# An antibody Fv against a phage D108 transcription regulator

An aspartate ringed by antibody hydrogen bonds marks this site on the target, the negative regulator of transcription from Escherichia phage D108. Structures and outcomes alike are computed, with no lab measurement behind them.

Target: MHMNKRTNRQDWHRADIVAELRKRNMSLAELGRSNHLSSSTLKNALDKRYPKAEKIIADALGMTPQDIWPSRY

Starting design: VH: QVQLVQSGAEVKKPGASVKVSCKASGYTFDSYHFHWVRQAPGQGLEWMGYISLSIVFKKYNEKFKGKATMTSDTSASTAYMELSSLRSDDTAVYYCARQERGRRMALVYWGQGTTVTVSS VL: DIVMTQSPSTLSASVGDRVTITCKASQSVNKYLAWYQQKPGKAPKLLISDASTLQSGVPSRFSGSGSGTEFTLTISSLQPDDFATYFCQQYDRQPATFGQGTKLEIK

Predicted structure:
């Protein structure tokens, strides 16, 4: 696997992630309740590696975690 | 190649319920959402909502809350939609559809549709 | 909800004609607009996504343009297979909404 050095700038900004959820009428609180996690737990994935929370957020957006946070994978 | 195969046509009386299934094959782990879209006779298309097969999550169009209930069986790669308290204006073709993986994507794969007819 | 309005509702045309169908959104949907073709008794078929991206396997005579609130689908040289109903759909925000459809008929 060869990762292009440009990809270190391809992680979504946390504000963009939150905005995409809002356009789908979703919130981190709702996702947390549905998956038995707190909203603060999901928020941690916006800032640092948390594979379980990353998968939940990415699925909610119709993506994989690698699509949103390529630098983490 | 992705295929979505839906259950067969249903004829129901007002007040009954119906459960439509949508089984995916050729499915990859890259896409987890199954959307439901209805089309009343001679009319346009209405998005009803979606359900994830990979996590515990679903969203309804507010118009169909209380009418539609979406469920899934991940081990069977099958999504279900149940319509309750059927009325004649629930007569329609009901499609399941799937987006490709992506930030915001159109509906690429469609089932063949399930005709639900509600008549007294 | 974002209302999608198509024009015209019905369009009569001949083989070889260039036809244009318009879709208007009640508020900006950026580029997140798709065009579908539907023939009687069949599921919709995706033609164009993200306003202008042609779906794999769709003939190049189909093209899409626009952004924000106004979008067009163009068929450059109409073929017999193109007589169908066409729908636009926004997917910028939920609920995703469709236009009412444009029936393209043989003149």
């Amino acid at each position: 696997m060869h990762m292009n050095k440009r990809t270190n700038r391809q992680d979504w900004h946390r504000a963009d992630i939150v905005a995409e959820l809002r356009k789908r009428n979703m919130s981190l609180a709702e996702l947390g309740r549905s998956n038995h996690l707190s909203s603060s737990t999901l928020k941690n994935a916006l800032d640092k590696r948390y594979p379980k929370a990353e998968k939940i957020i990415a699925d909610a957006l119709g993506m994989t975690p690698q699509d949103i946070w390529p630098s983490r994978y | 190649q992705v295929q979505l195969v839906q259950s067969g046509a249903e004829v129901k009386k007002p007040g009954a319920s119906v459960k439509v299934s949508c089984k995916a094959s050729g499915y990859t782990f890259d896409s987890y959402h199954f959307h439901w879209v209805r089309q009343a006779p001679g009319q346009g298309l209405e998005w009803m909502g979606y359900i994830s097969l990979s996590i515990v999550f679903k969203k309804y169009n507010e118009k169909f809350k209380g009418k539609a209930t979406m469920t899934s069986d991940t081990s069977a790669s099958t999504a279900y939609m149940e319509l309750s308290s059927l009325r004649s204006d629930d007569t329609a073709v009901y499609y399941c559809a799937r987006q490709e993986r992506g930030r915001r994507m159109a509906l690429v794969y469609w089932g063949q549709g399930t005709t639900v007819t509600v008549s007294s | 909800d974002i209302v999608m309005t198509q024009s015209p509702s019905t369009l009569s045309a001949s083989v070889g004609d260039r036809v244009t169908i318009t879709c208007k959104a009640s508020q900006s949907v950026n580029k997140y607009l798709a065009w579908y073709q539907q023939k009687p008794g069949k599921a919709p078929k995706l033609l164009i996504s993200d306003a202008s991206t042609l779906q794999s396997g769709v003939p190049s005579r189909f093209s899409g343009s626009g952004s924000g609130t106004e979008f067009t689908l163009t068929i450059s040289s109409l073929q017999p297979d193109d007589f169908a109903t066409y729908f636009c759909q926004q997917y910028d925000r939920q609920p995703a909404t469709f236009g009412q459809g444009t029936k393209l008929e043989i003149k």

Numbering is sequential along each chain. The aspartate, target Asp59, meets heavy-chain His33, Ser52 and Ser54, while the light chain lies against target Lys23, Arg24 and Asn25.

## CDR-H3 and CDR-L3

Problem: Would the heavy-chain Arg104Leu variant be predicted to bind less well than the starting design?

Solution: Yes, far less well. The arginine forms a salt bridge with target Glu20; with leucine, the antibody cannot be placed reliably. Either the lost charge or the new hydrophobic bulk could be responsible.

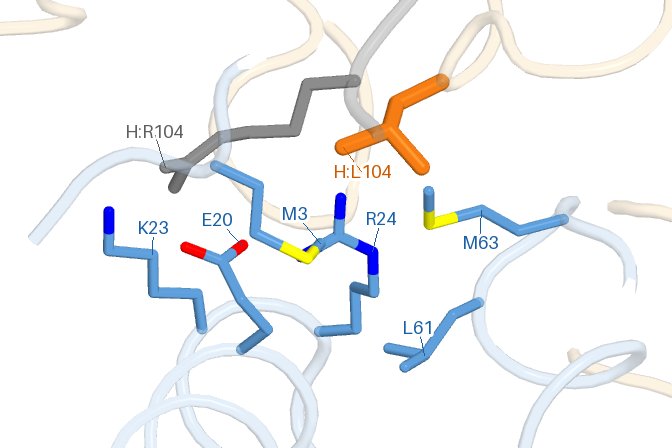
Heavy-chain Arg104Leu, old side chain gray and new orange, with target Glu20, Lys23 and Arg24 in blue. Dashes in these pictures mark polar contacts in a single prediction; the discussion ignores those that don't recur across predictions.

Problem: Does heavy-chain Arg101Leu + light-chain Asp92Asn + Arg93Tyr + Gln94Phe lose or gain affinity?

Solution: It gains predicted affinity and becomes the running best. Light-chain Phe94 keeps the backbone hydrogen bonds to target Lys23 and Asn25 and adds hydrophobic contact with target Met26. Light-chain Tyr93 rests against target Lys23 without arginine's like charge, and light-chain Asn92 replaces a salt bridge to that lysine with a hydrogen bond. Heavy-chain Leu101 gives up a salt bridge to target Asp67 but still touches target Thr64.

Added packing and reduced repulsion plausibly help, but the pose also shifts, and no single substitution can take the credit.

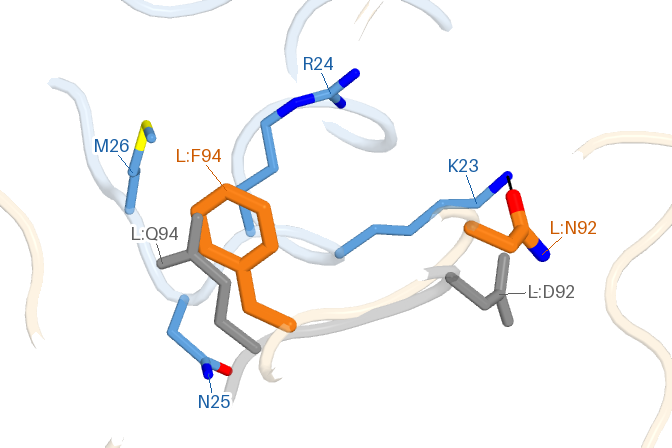
Light-chain Gln94Phe + Asp92Asn with target Lys23, Arg24, Asn25 and Met26.

## CDR-H2 and neighbouring loops

Problem: State whether heavy-chain Tyr50Met + Phe57Arg + Gln99Thr + Gly102His is favourable for binding.

Solution: Strongly unfavourable in prediction, with no dependable pose. In the running best, heavy-chain Tyr50 and Phe57 cover target Met26, the phenylalanine also reaches target Leu31, and heavy-chain Gly102 bonds backbone to backbone with target Gly62. Stripping aromatic rings from a hydrophobic patch is one likely cost.

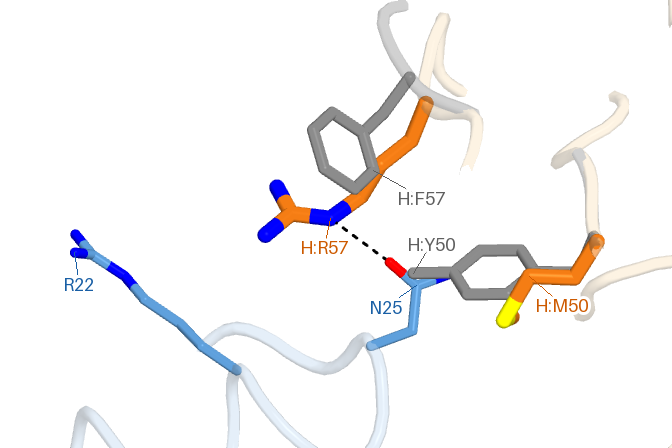
Heavy-chain Phe57Arg + Tyr50Met, old binder overlaid on the new pose, with target Arg22 and Asn25.

Problem: Would heavy-chain Val56Asp bind less well than the running best?

Solution: Yes, predicted binding is far weaker. Valine sits against target Ser34 while its backbone bonds to target Asn35. Aspartate leaves the pose uncertain, perhaps because a carboxylate there sheds water without finding a positive partner.

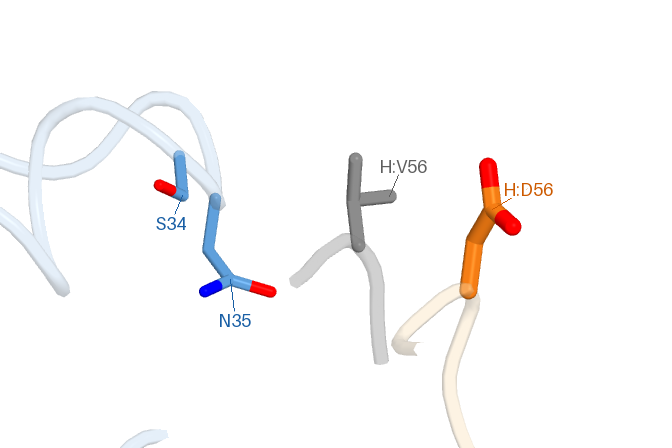
Heavy-chain Val56Asp with target Ser34 and Asn35.

Problem: Could you tell me whether light-chain Asn92Glu + Phe94Asn loses or gains affinity?

Solution: Neither is predicted, so the running best stays. Glutamate makes a salt bridge to target Lys23 but approaches the like charge of target Glu20. Asparagine loses target Met26 but adds a hydrogen bond to the backbone of target Arg24. These trades may cancel.

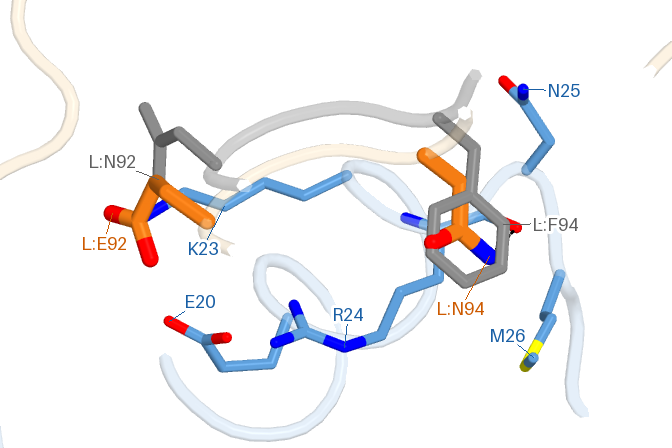
Light-chain Phe94Asn + Asn92Glu with target Glu20, Lys23, Arg24 and Met26.

Problem: Is heavy-chain Val56Gly + light-chain Asn92Asp + Phe94Gln + Ala96Phe favourable or unfavourable?

Solution: Very unfavourable, as computed, and no clear pose emerges. The variant removes side chains touching target Ser34 and Met26, and adds bulk where light-chain Ala96 has no steady target contact. Lost packing and crowding are both possible causes.

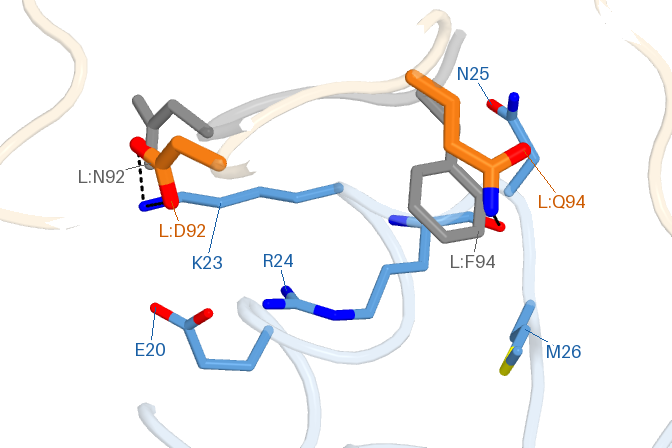
Light-chain Phe94Gln + Asn92Asp with target Lys23, Arg24 and Met26.

Problem: Would heavy-chain Lys59Asn + Arg103Glu bind less well?

Solution: Yes, it is expected to bind far less well, and its placement is unreliable. The lysine pairs with target Glu30 and bonds to the backbone of target Asn25; shorter, neutral asparagine probably cannot do both. The arginine only grazes target Gly62, though its charge reversal may also matter.

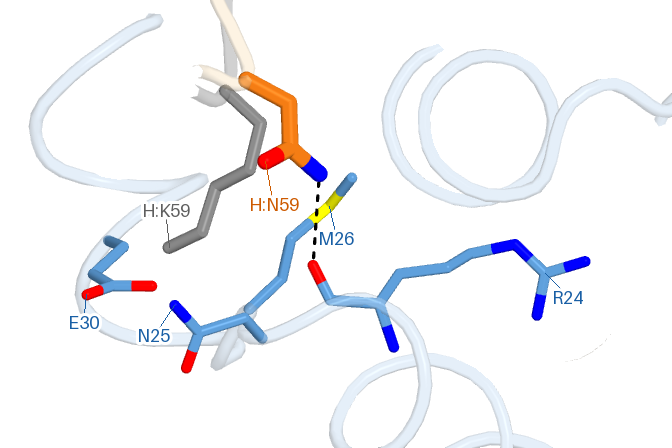
Heavy-chain Lys59Asn with target Asn25, Met26 and Glu30.

Problem: Does heavy-chain His33Lys + Ser52Thr + Phe57Asn + Lys59Glu lose or gain affinity?

Solution: It loses much predicted affinity and has no trustworthy pose. It alters hydrogen-bond partners of target Asp59, removes the ring on target Met26 and Leu31, and puts an acid where lysine pairs with target Glu30. Any of these could hurt.

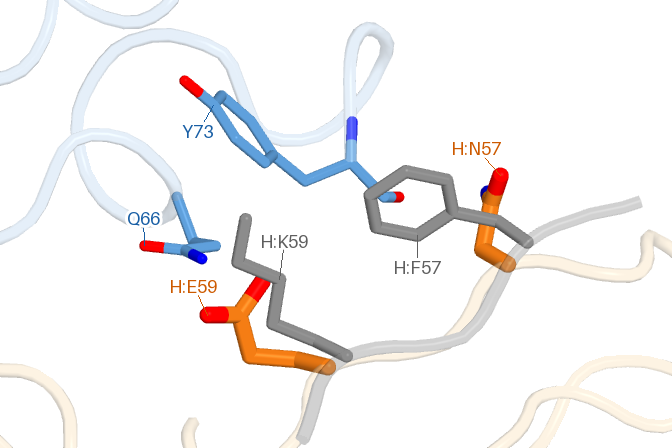
Heavy-chain Phe57Asn + Lys59Glu, old binder overlaid on the new pose, with target Gln66 and Tyr73.

## Around the third loops

Problem: State whether heavy-chain Arg103Glu alone is favourable.

Solution: Predicted to be unfavourable, though less so than with heavy-chain Lys59Asn, which suggests that the lysine contributes. The pose becomes doubtful, and arginine's faint contact with target Gly62 does not explain why.

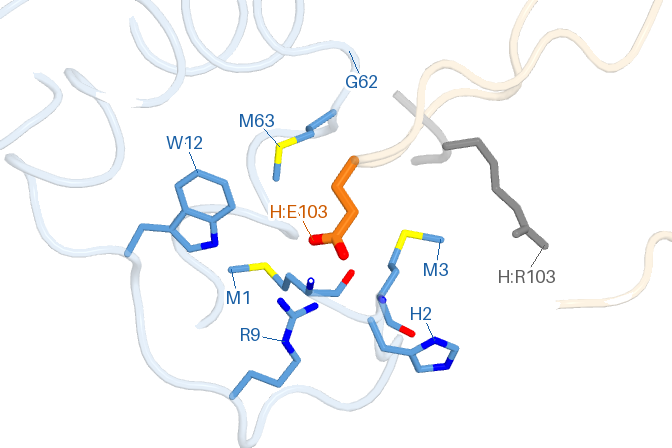
Heavy-chain Arg103Glu, old binder overlaid on the new pose, with target Trp12, Gly62 and Met63.

Problem: Would light-chain Phe94Ile bind less well than the running best?

Solution: Yes, modelled binding is weaker. Isoleucine keeps contact with target Lys23 and Arg24 but loses target Met26 and the backbone bond to target Asn25. Farther away, heavy-chain Ser52 releases target Asp59. Hydrophobicity alone seems insufficient; the branched shape may fit poorly.

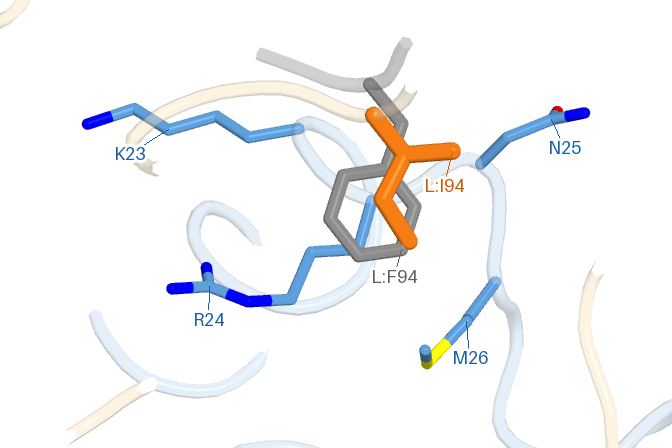
Light-chain Phe94Ile with target Lys23, Arg24, Asn25 and Met26.

Problem: Please tell me whether heavy-chain Phe34Met + Val108Asp loses or gains affinity.

Solution: It gains computed affinity and becomes the running best. Neither position steadily touches the target, before or after. Heavy-chain Ile55 picks up target Lys55, while light-chain Asn92 loses its bond to target Lys23. The contacts leave the gain unexplained; an indirect effect on loop shape is possible.

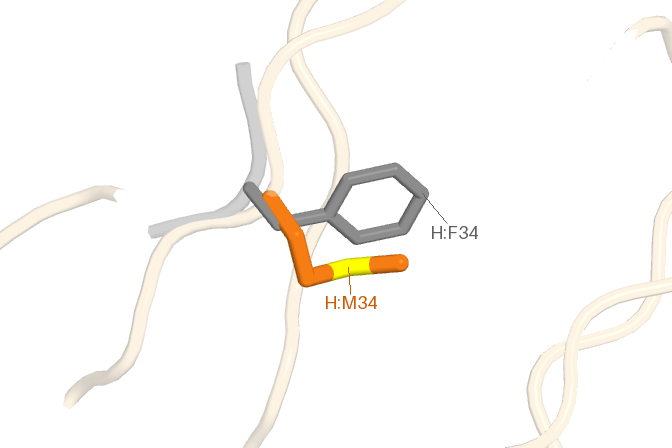
Heavy-chain Phe34Met, with no target residue close enough to draw.

## The aspartate's surroundings and the rim

Problem: Is heavy-chain Tyr50Met + Ile55Tyr favourable or unfavourable?

Solution: Highly unfavourable in prediction, with no settled pose. Methionine lacks the hydroxyl with which heavy-chain Tyr50 can bond to the backbone of target Ala60. Tyrosine may also be too large for isoleucine's place against target Lys55, Ile56 and Asp59.

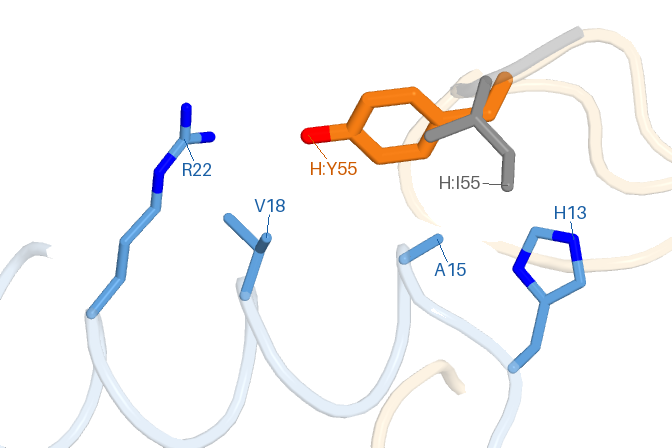
Heavy-chain Ile55Tyr, old binder overlaid on the new pose, with target His13, Ala15, Val18 and Arg22.

Problem: Would heavy-chain Ser54Lys bind less well?

Solution: Yes, predicted binding falls sharply and the pose becomes uncertain. Serine donates a hydrogen bond to target Asp59. Lysine offers a complementary charge but is probably too long for this close arrangement.

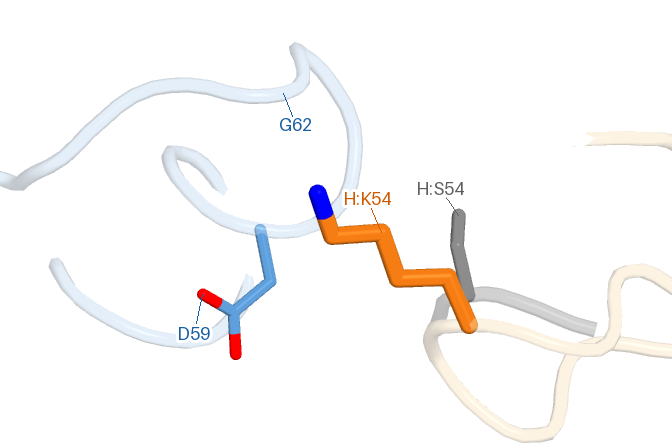
Heavy-chain Ser54Lys, old binder overlaid on the new pose, with target Asp59 and Gly62.

Problem: Does heavy-chain Arg104Gly lose or gain affinity?

Solution: Predicted affinity is about the same, and the running best stays. The salt bridge to target Glu20 disappears, while the backbone of heavy-chain Gly102 gains a bond to target Lys5. The bridge thus looks dispensable, and leucine's earlier loss may reflect bulk or reduced loop freedom.

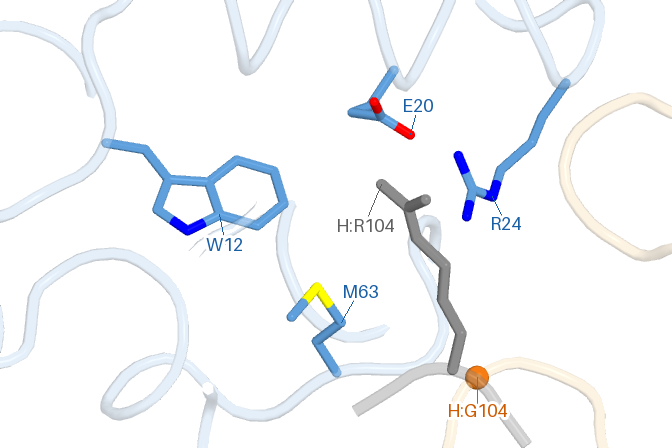
Heavy-chain Arg104Gly with target Trp12, Glu20, Arg24 and Met63.

Problem: State whether heavy-chain Lys58Ala is favourable.

Solution: Slightly favourable, as computed, and it is carried forward. Neither side chain holds a steady target contact, so the contacts do not account for this small gain.

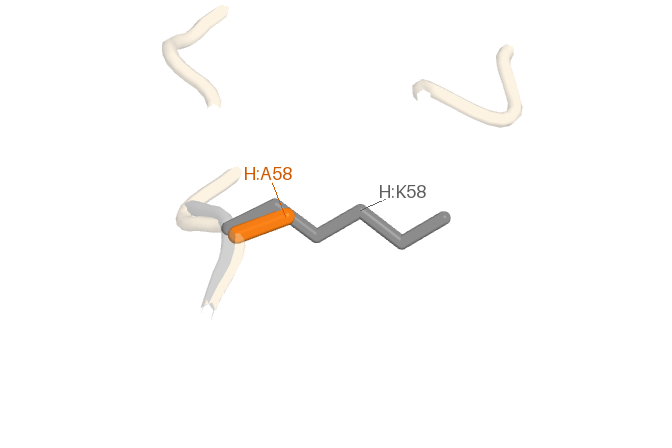
Heavy-chain Lys58Ala, with no target residue near enough to show.

Problem: Would heavy-chain Ser31Asp + Leu107Met + light-chain Asn30Ser + Lys31Arg bind less well?

Solution: No, it is predicted to bind about as well, and it is not kept. None of these positions steadily contacts the target. Heavy-chain Ser54 gains a hydrogen bond to target Lys55, while light-chain Phe94 loses its bond to target Asn25.

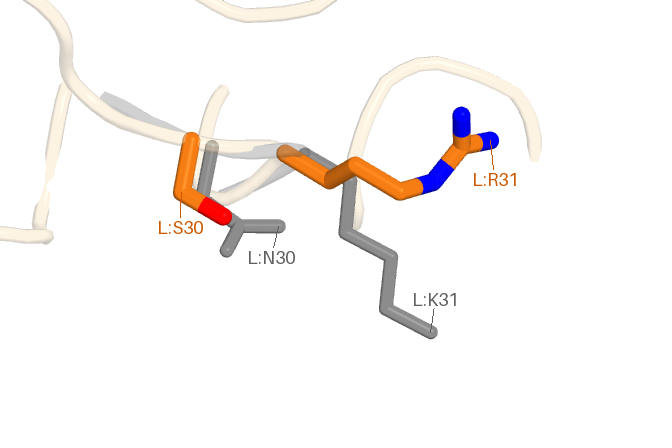
Light-chain Asn30Ser + Lys31Arg, with no target residue close enough to draw.

## The whole interface

The overall best carries heavy-chain Phe34Met + Lys58Ala + Arg101Leu + Val108Asp and light-chain Asp92Asn + Arg93Tyr + Gln94Phe. It is predicted to bind far better than the start, with moderate confidence in the modelled interface.

Final design: VH: QVQLVQSGAEVKKPGASVKVSCKASGYTFDSYHMHWVRQAPGQGLEWMGYISLSIVFAKYNEKFKGKATMTSDTSASTAYMELSSLRSDDTAVYYCARQELGRRMALDYWGQGTTVTVSS VL: DIVMTQSPSTLSASVGDRVTITCKASQSVNKYLAWYQQKPGKAPKLLISDASTLQSGVPSRFSGSGSGTEFTLTISSLQPDDFATYFCQQYNYFPATFGQGTKLEIK

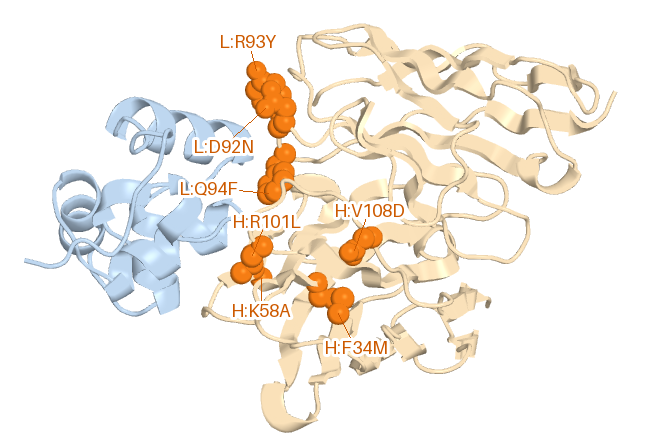
The final complex, target pale blue and binder pale orange, with side chains that differ from the start as orange spheres.

The predictions favour compact hydrogen-bond donors around target Asp59: heavy-chain His33, Ser52 and Ser54. They favour aromatic heavy-chain Tyr50 and Phe57 over target Met26, aliphatic heavy-chain Ile55 and Val56 alongside, and positive heavy-chain Lys59 opposite target Glu30. Of these, only heavy-chain positions 54 and 56 are tested alone.

Along target Lys23 to Met26, they favour light-chain Asn92, Tyr93 and Phe94 as a group, although glutamate at 92 with asparagine at 94 does about as well. Heavy-chain position 104 accepts arginine or glycine, and positions outside the contact surface can add gains.

They disfavour lysine at heavy-chain 54, acids at heavy-chain 56 and 103, leucine at heavy-chain 104 and isoleucine at light-chain 94. Every variant that alters a target-contacting CDR-H2 residue fares far worse, so the predictions favour preserving that face of the loop.